# Swapping side chains on a minibinder for a Rhodobacterales metal-binding protein

The surface this binder covered, on a metal-binding protein from Rhodobacterales, was a short helical stretch, the strand after it and several nearby loops. It mixed hydrophobic side chains and exposed backbone with arginines and an aspartate. All structures and outcomes here were computed, with no measured affinities behind them.

Target sequence: MTQGAANAPMSKDAQNRLLVCATCERVEGHTARQDCAVLRGALKQAGLSDAIEVDAVSCLGGCVAPVNISLQGQGRATYVFDGLDVKDAQPDIVTLSQKFLALDKGWIEDARPLGDLRNHLRARVPSFEL

Starting binder, 79 residues: GRAEQQAEFSRLMNDIMDIFWAALGPELPKPEKDQRIIQAVNEKKNIFAARRKLYANDPEKMEELLAEMRSFLAELRRQ

Co-folded model of the target and the binder:
């Protein structure tokens, strides 16, 4: 019996992550830690803290256009956005997160509700499974 | 004026990104047309965004940028 395993693996398997590039160049005095805190606050205000964990990661591959974020989740598409001011983008990132959680496999076809954020798409990768 | 130029930048970028989102459809392998669009937009969009900021108070340079973006959008539509 794997009672203890059910608690750990299911929590891990169900998680979605909003990743913030830690190495992206920022305006003096701005940090990845601050960007993560801003996004955690925005997700909390929207009631999404239990669904999406915010983490910093080293590089997302778009450092020419800082700041980069990525949204990923089990069984869902993966998104990368670049060139962001995270504080300014936070309302649109909340909208992204809501649509990502609500839509089948997180596949967003109608990006108009994302506002200016949709102009910052760098990559969209379909979920591994159909 | 400057407000009109900024509005045109936004419209052009929106149209460019509409094409980009469509090219990043779920189909794998990517059709050659879509691969060309993805590569072209990824080469240019951040350069356009940086130039918009750089030239925000320079109407002549902003008009040069807009002309380049119009030409780029027309090329994407021909793909």
């Amino acid at each position: 019996m794997t009672q203890g395993a059910a608690n750990a693996p299911m929590s891990k398997d169900a998680q979605n992550r909003l990743l913030v590039c830690a190495t992206c160049e920022r305006v003096e005095g701005h940090t990845a830690r601050q960007d993560c805190a801003v996004l955690r606050g925005a997700l909390k205000q929207a009631g999404l803290s239990d669904a999406i964990e915010v983490d910093a990661v080293s590089c997302l591959g778009g450092c020419v256009a800082p700041v980069n974020i990525s949204l990923q989740g089990q069984g869902r598409a993966t998104y990368v956005f670049d060139g962001l001011d995270v504080k300014d983008a936070q309302p649109d990132i909340v909208t992204l997160s809501q649509k990502f959680l609500a839509l089948d496999k997180g596949w967003i076809e109608d990006a108009r509700p994302l506002g200016d954020l949709r102009n910052h798409l760098r990559a969209r990768v379909p979920s591994f499974e159909l | 004026g400057r407000a009109e130029q900024q509005a045109e930048f936004s419209r052009l970028m929106n149209d460019i990104m509409d094409i980009f989102w469509a090219a990043l459809g779920p189909e794998l392998p990517k059709p050659e047309k879509d691969q060309r669009i993805i590569q072209a937009v990824n080469e240019k969009k951040n350069i356009f965004a940086a130039r918009r900021k750089l030239y925000a108070n320079d109407p002549e340079k902003m008009e040069e940028l807009l002309a380049e973006m119009r030409s780029f959008l027309a090329e994407l539509r021909r793909q």

The binder's first helix laid Trp21 against target Tyr79, Ala111, Leu114, Arg118, Leu121 and Arg124. The following loop reached target Trp107 and Arg124, and the second helix met target Asp82. Each trial was compared with the template, the best design up to that point. Swapped residues always belong to the binder.

## Trial 1: Leu24Ile

Leu24Ile was predicted to bind much worse. Loop residue Leu24 had rested on target Leu121 and hydrogen-bonded through its backbone to target Arg124, but the variant could not be placed reliably. Isoleucine branches right beside the backbone, which may have strained the loop.

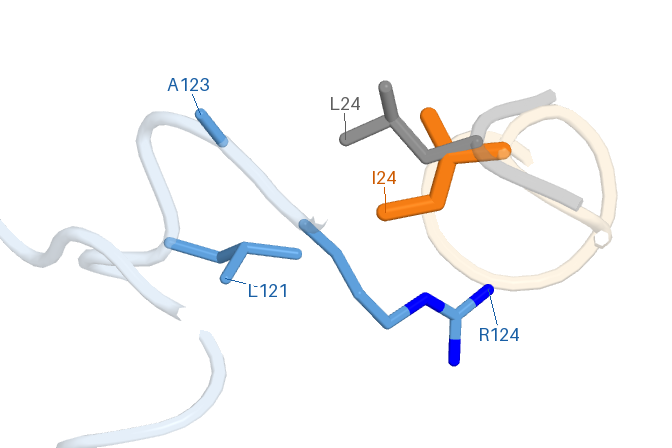
Leu24Ile near target Leu121, Ala123 and Arg124, with the old side chain gray, the new one orange and target residues blue. In every panel, a dashed line is a polar contact in that particular model; only those that persist from model to model count as bonds in the text.

## Trial 2: Gly25Phe

Gly25Phe made the modelled interaction far weaker. Gly25 had only grazed target Trp107 and Arg124, and phenylalanine left the binding mode uncertain. Glycine can adopt backbone angles that other residues resist, and the loop may have needed them.

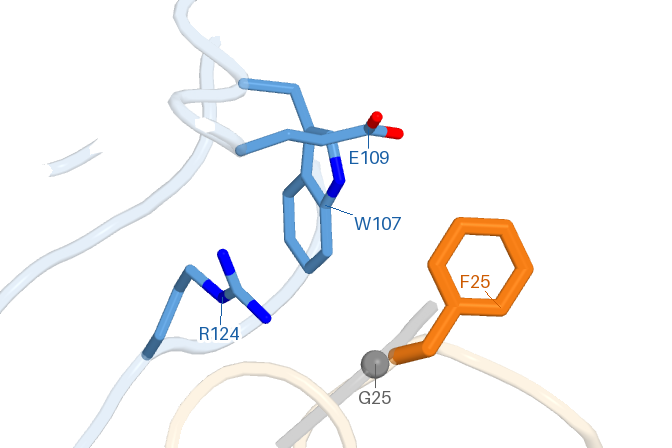
Gly25Phe beside target Trp107, Glu109 and Arg124.

## Trial 3: Asn14His + Phe20Met + Lys45Ser

These swaps were greatly inferior by the score. Asn14 had touched target Arg118 and hydrogen-bonded to Asn119, Phe20 had leaned on target Leu121, and Lys45 had formed a salt bridge with target Asp82. No dependable complex emerged, and the blame could not be divided.

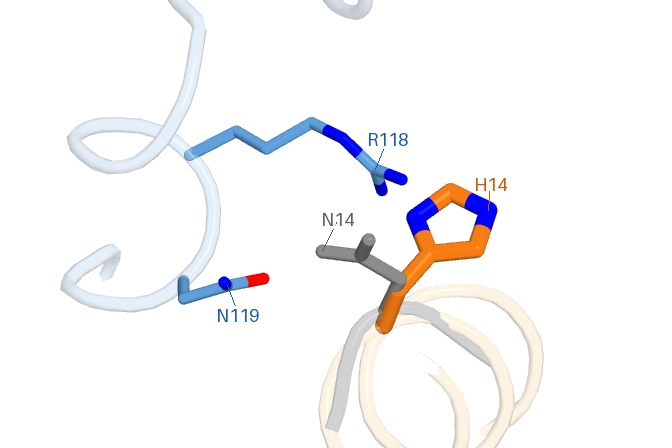
Asn14His near target Arg118 and Asn119, overlaid on the template's pose.

## Trial 4: Met17Ala + Asp18Tyr + Asn42Gln

This combination was expected to be a much weaker binder. It shortened Met17, which had lain against target Asn119, removed Asp18's salt bridge to target Arg118, and lengthened Asn42 at the edge of target Arg122. Its placement was unresolved, with no single swap identifiable as the cause.

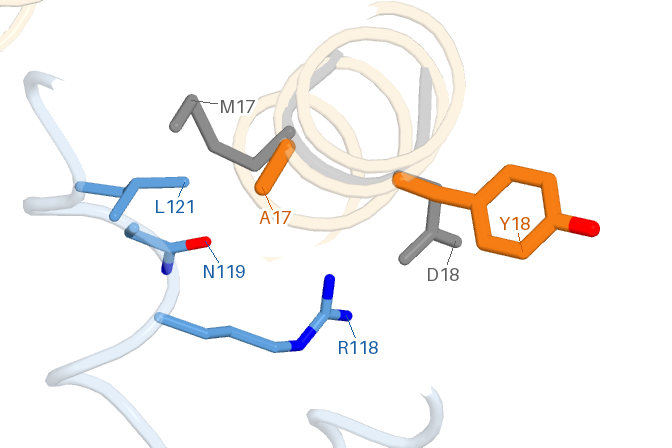
Met17Ala and Asp18Tyr near target Arg118, Asn119 and Leu121, overlaid on the template's pose.

## Trial 5: Lys45Ala

Lys45Ala was predicted to weaken binding. From the second helix, lysine had both paired with target Asp82 and hydrogen-bonded to the backbone of target Leu121. Alanine can make neither side-chain bond, which plausibly explained why the variant lacked a settled position.

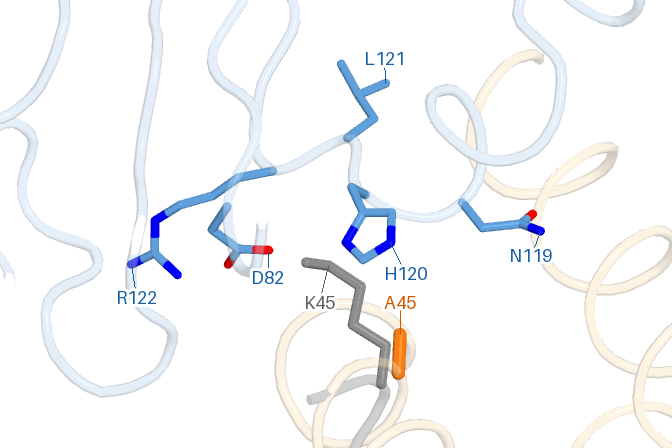
Lys45Ala near target Asp82, Leu121 and Arg122.

## Trial 6: Asn46Ile

With Asn46Ile, the modelled interaction got much weaker. Asn46 had sat against target Ala65 and hydrogen-bonded to Asp82, whereas the variant gave no trustworthy arrangement. A hydrocarbon side chain was probably a poor neighbour for that carboxylate.

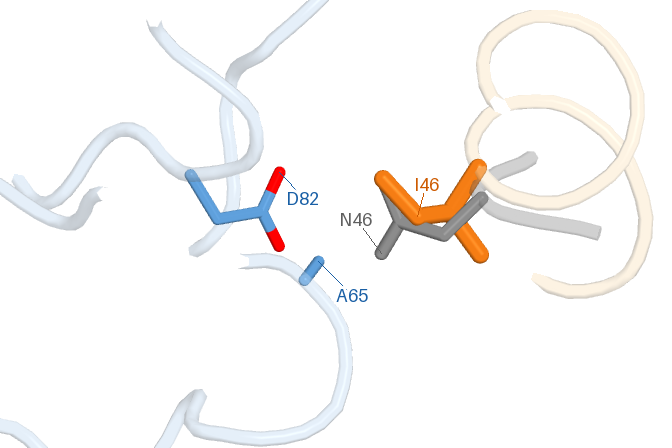
Asn46Ile beside target Ala65 and Asp82.

## Trial 7: Leu24Lys

Leu24Lys was predicted to bind far worse. It put a flexible, charged chain where leucine had met target Leu121, and the docking became uncertain. The contacts did not reveal why.

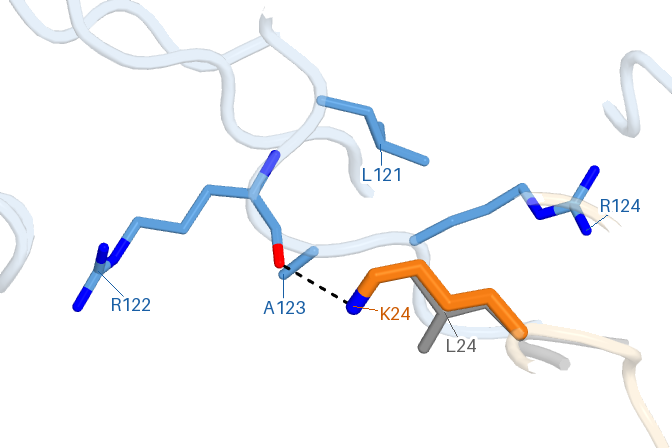
Leu24Lys near target Leu121, Arg122, Ala123 and Arg124.

## Trial 8: Leu24Arg

Leu24Arg was about level by the score, so leucine stayed. Arginine kept the contact with target Leu121 and the backbone bond to Arg124, while adding contact with Ala123 and a hydrogen bond to the backbone of Arg122. Extra contacts thus brought no clear gain, and positive charge alone could not explain lysine's result.

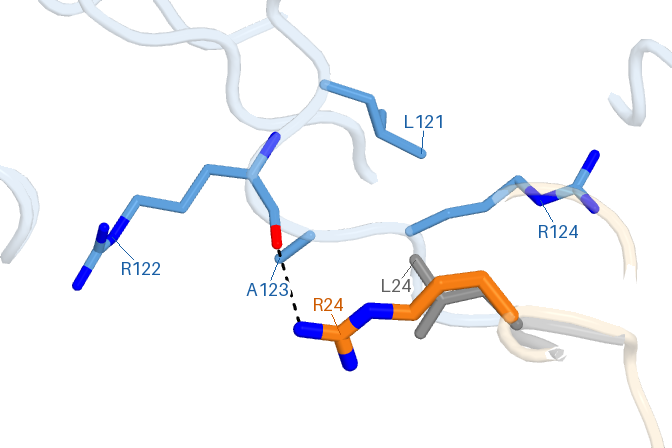
Leu24Arg alongside target Leu121, Arg122, Ala123 and Arg124.

## Trial 9: Asp18Gln

Asp18Gln was predicted to strengthen binding greatly and became the template. On the first helix, aspartate's salt bridge to target Arg118 gave way to a glancing touch from glutamine, so the contacts did not explain the gain. Glutamine generally suits helices better than aspartate, and exposed salt bridges often contribute little, either of which may have mattered.

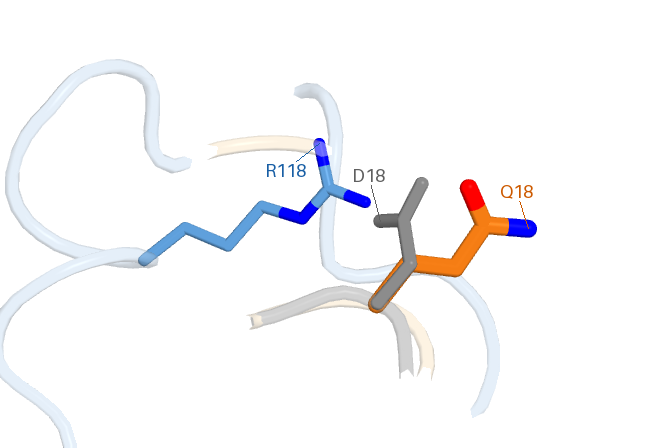
Asp18Gln beside target Arg118.

## Trial 10: Gln39Glu

Gln39Glu left predicted binding essentially unchanged and was not kept. Neither side chain made lasting contact with the target from this spot on the second helix, so the added charge apparently had little to act on.

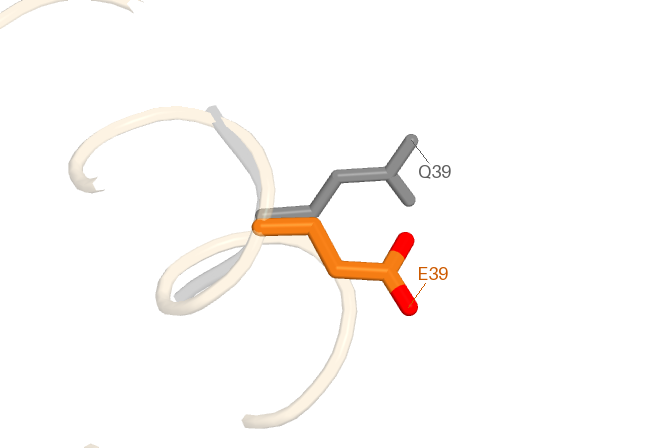
Gln39Glu, with no target residue close enough to draw.

## Trial 11: Met13Asp + Asn14Ile + Gln18Leu

This variant was far inferior by the score. It placed a charge where Met13 had touched target Asn119, removed Asn14's hydrogen bond to that residue, and made position 18 hydrophobic beside target Arg118. No convincing complex resulted, and any of these polarity changes could have contributed.

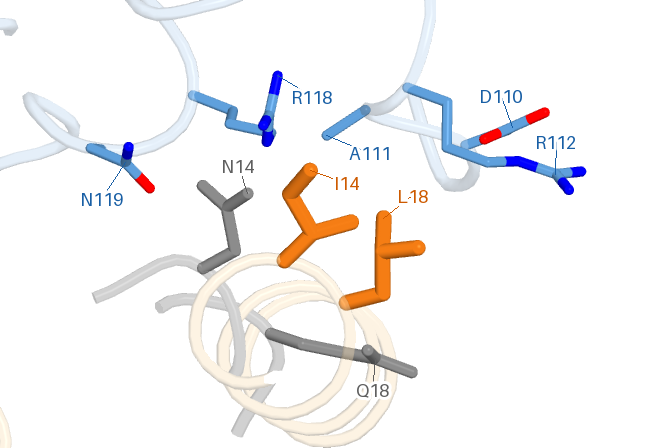
Asn14Ile and Gln18Leu near target Ala111, Arg118 and Asn119.

## Trial 12: Gln18Met + Asn42Gln + Lys45Ala

A much weaker binder was expected from these swaps. Gln18 and Asn42 had only skimmed target Arg118 and Arg122, while Lys45 had paired with target Asp82. The variant's position was unclear. Lys45Ala was a likely contributor, having lowered predicted binding by itself.

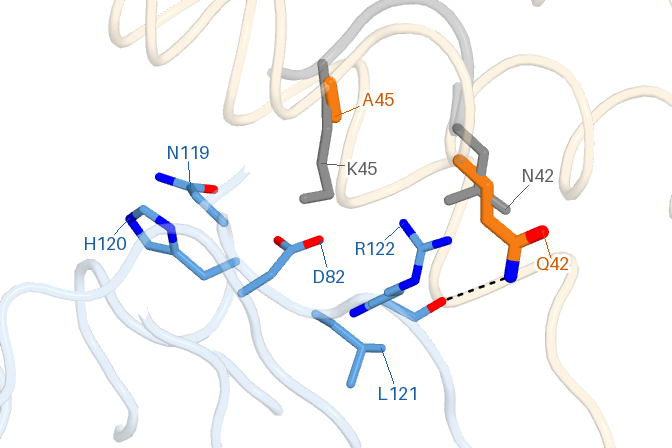
Lys45Ala and Asn42Gln near target Asp82, Leu121 and Arg122.

## Trial 13: Phe20Asp

Phe20Asp sharply weakened the modelled interaction. The ring had covered target Leu121 and Arg122, and without it no reliable fit was found. A short, charged side chain probably could not replace that nonpolar surface, even near an arginine.

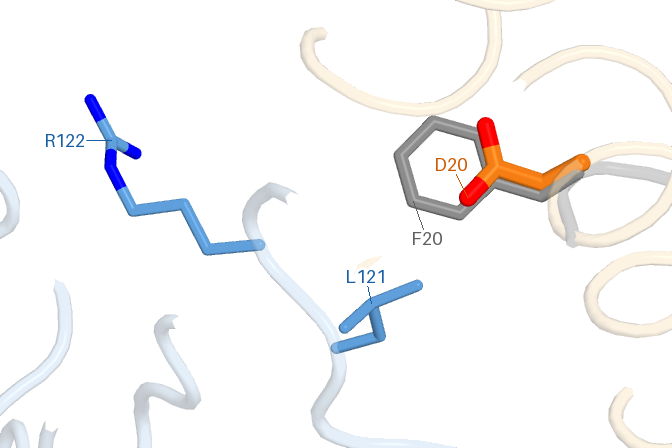
Phe20Asp near target Leu121 and Arg122, overlaid on the template's pose.

## Trial 14: Leu24Ser

Leu24Ser was predicted to bind better and joined Gln18 in the template. Serine gave up leucine's packing against target Leu121, Ala123 and Arg124 but kept the backbone bond to Arg124. Elsewhere, binder Asn42 gained a hydrogen bond to the backbone of target Arg122. The smaller residue may have let the binder settle differently, although size alone did not explain all the results at this position.

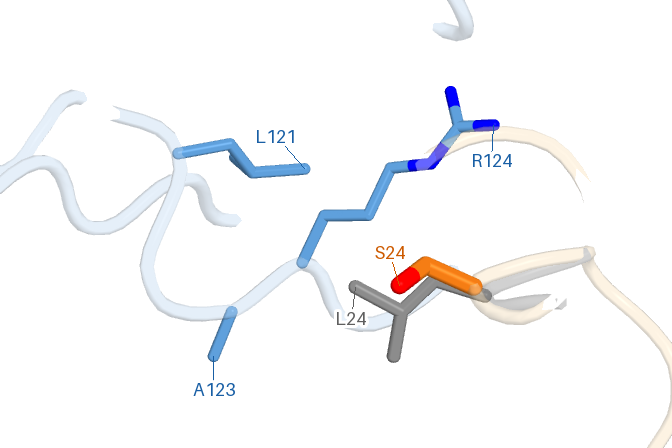
Leu24Ser near target Leu121, Ala123 and Arg124.

## Trial 15: Gly25Val

By the score, Gly25Val was markedly inferior. Glycine's light touch on target Trp107 and Arg124 disappeared, and valine found no stable partner. Binder Pro26 replaced Leu28 against target Pro126, suggesting that the loop had shifted.

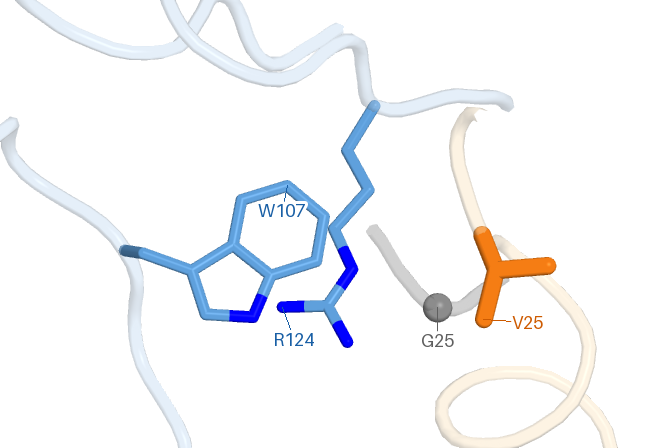
Gly25Val near target Trp107 and Arg124.

## Trial 16: Gly25Asn

Gly25Asn was also predicted to bind much worse. Asparagine brushed target Trp107, Glu109 and Arg124, but binder Ser24 lost its backbone bond to Arg124, and Pro26 again replaced Leu28 on target Pro126. Aromatic, branched and polar replacements had all fared badly, pointing to a need for glycine's shape.

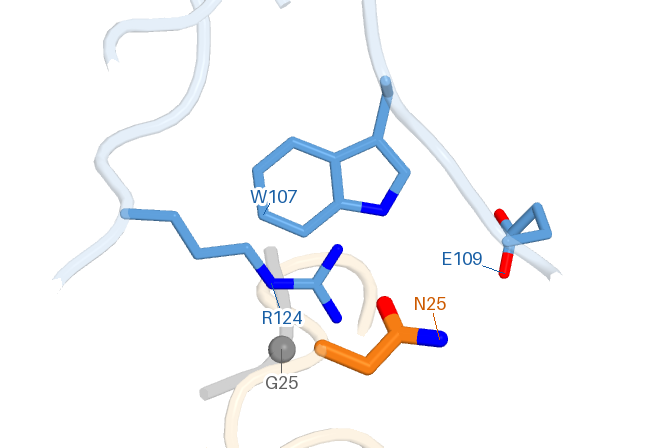
Gly25Asn beside target Trp107, Glu109 and Arg124.

## Trial 17: Asn14Asp + Leu28Tyr + Lys30Pro

Together, these swaps strengthened the modelled interaction and were carried forward. Asp14 traded the hydrogen bond to target Asn119 for a salt bridge with Arg118, keeping its backbone bond to that arginine. Tyr28 spread leucine's contact from target Pro126 onto Val125 as well. Position 30 had no persistent target contact before or after, though proline might have stiffened the loop. None was tested alone, so the credit belonged to the set.

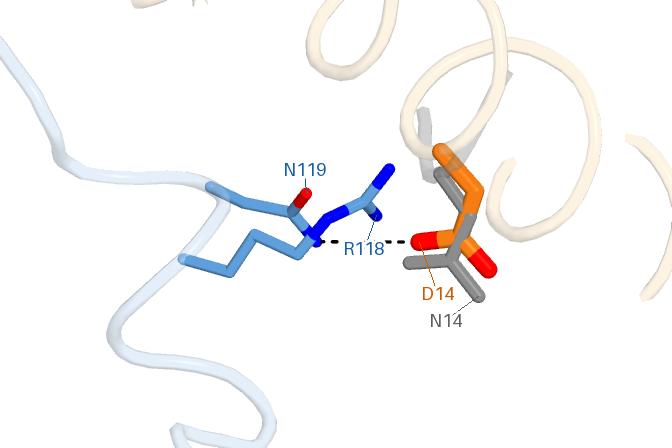
Asn14Asp near target Arg118 and Asn119.

## The resulting design

The best design carried Asn14Asp + Asp18Gln + Leu24Ser + Leu28Tyr + Lys30Pro. It was predicted to bind far better than the start, with a confidently modelled interface.

Final sequence: GRAEQQAEFSRLMDDIMQIFWAASGPEYPPPEKDQRIIQAVNEKKNIFAARRKLYANDPEKMEELLAEMRSFLAELRRQ

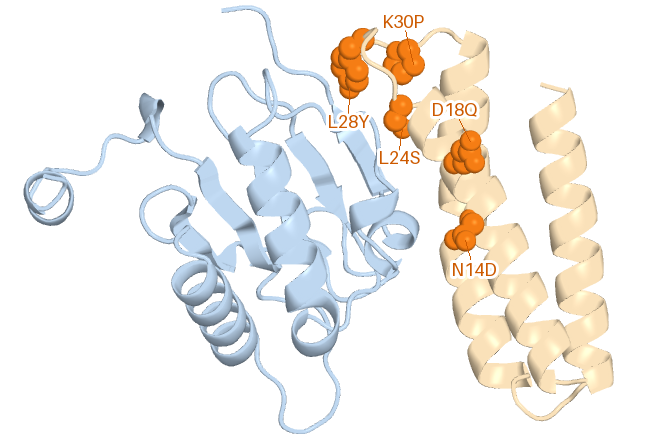
The final complex, with the target pale blue, the binder pale orange and side chains that differ from the start as orange spheres.

## What this target wants

On the binder's first helix, the predictions favored a nonpolar core bordered by polar groups. Trp21 had the broadest contacts but was never varied, while Phe20 covered target Leu121 and Arg122, and Met13 and Met17 met Asn119. Near target Arg118, glutamine was preferred to aspartate at position 18, and Asp14 supplied a salt bridge as part of a favorable combination.

In the loop, they favored serine at 24, bonded through its backbone to target Arg124, and glycine at 25. Pro26 rested on target Trp107, and Tyr28, also introduced in combination, on Val125 and Pro126. On the second helix, they favored Lys45 and Asn46 as charged and polar partners for target Asp82.

The changes to avoid, by these predictions, were aspartate at 20, isoleucine or lysine at 24, a side chain at 25, and nonpolar residues facing target Asp82.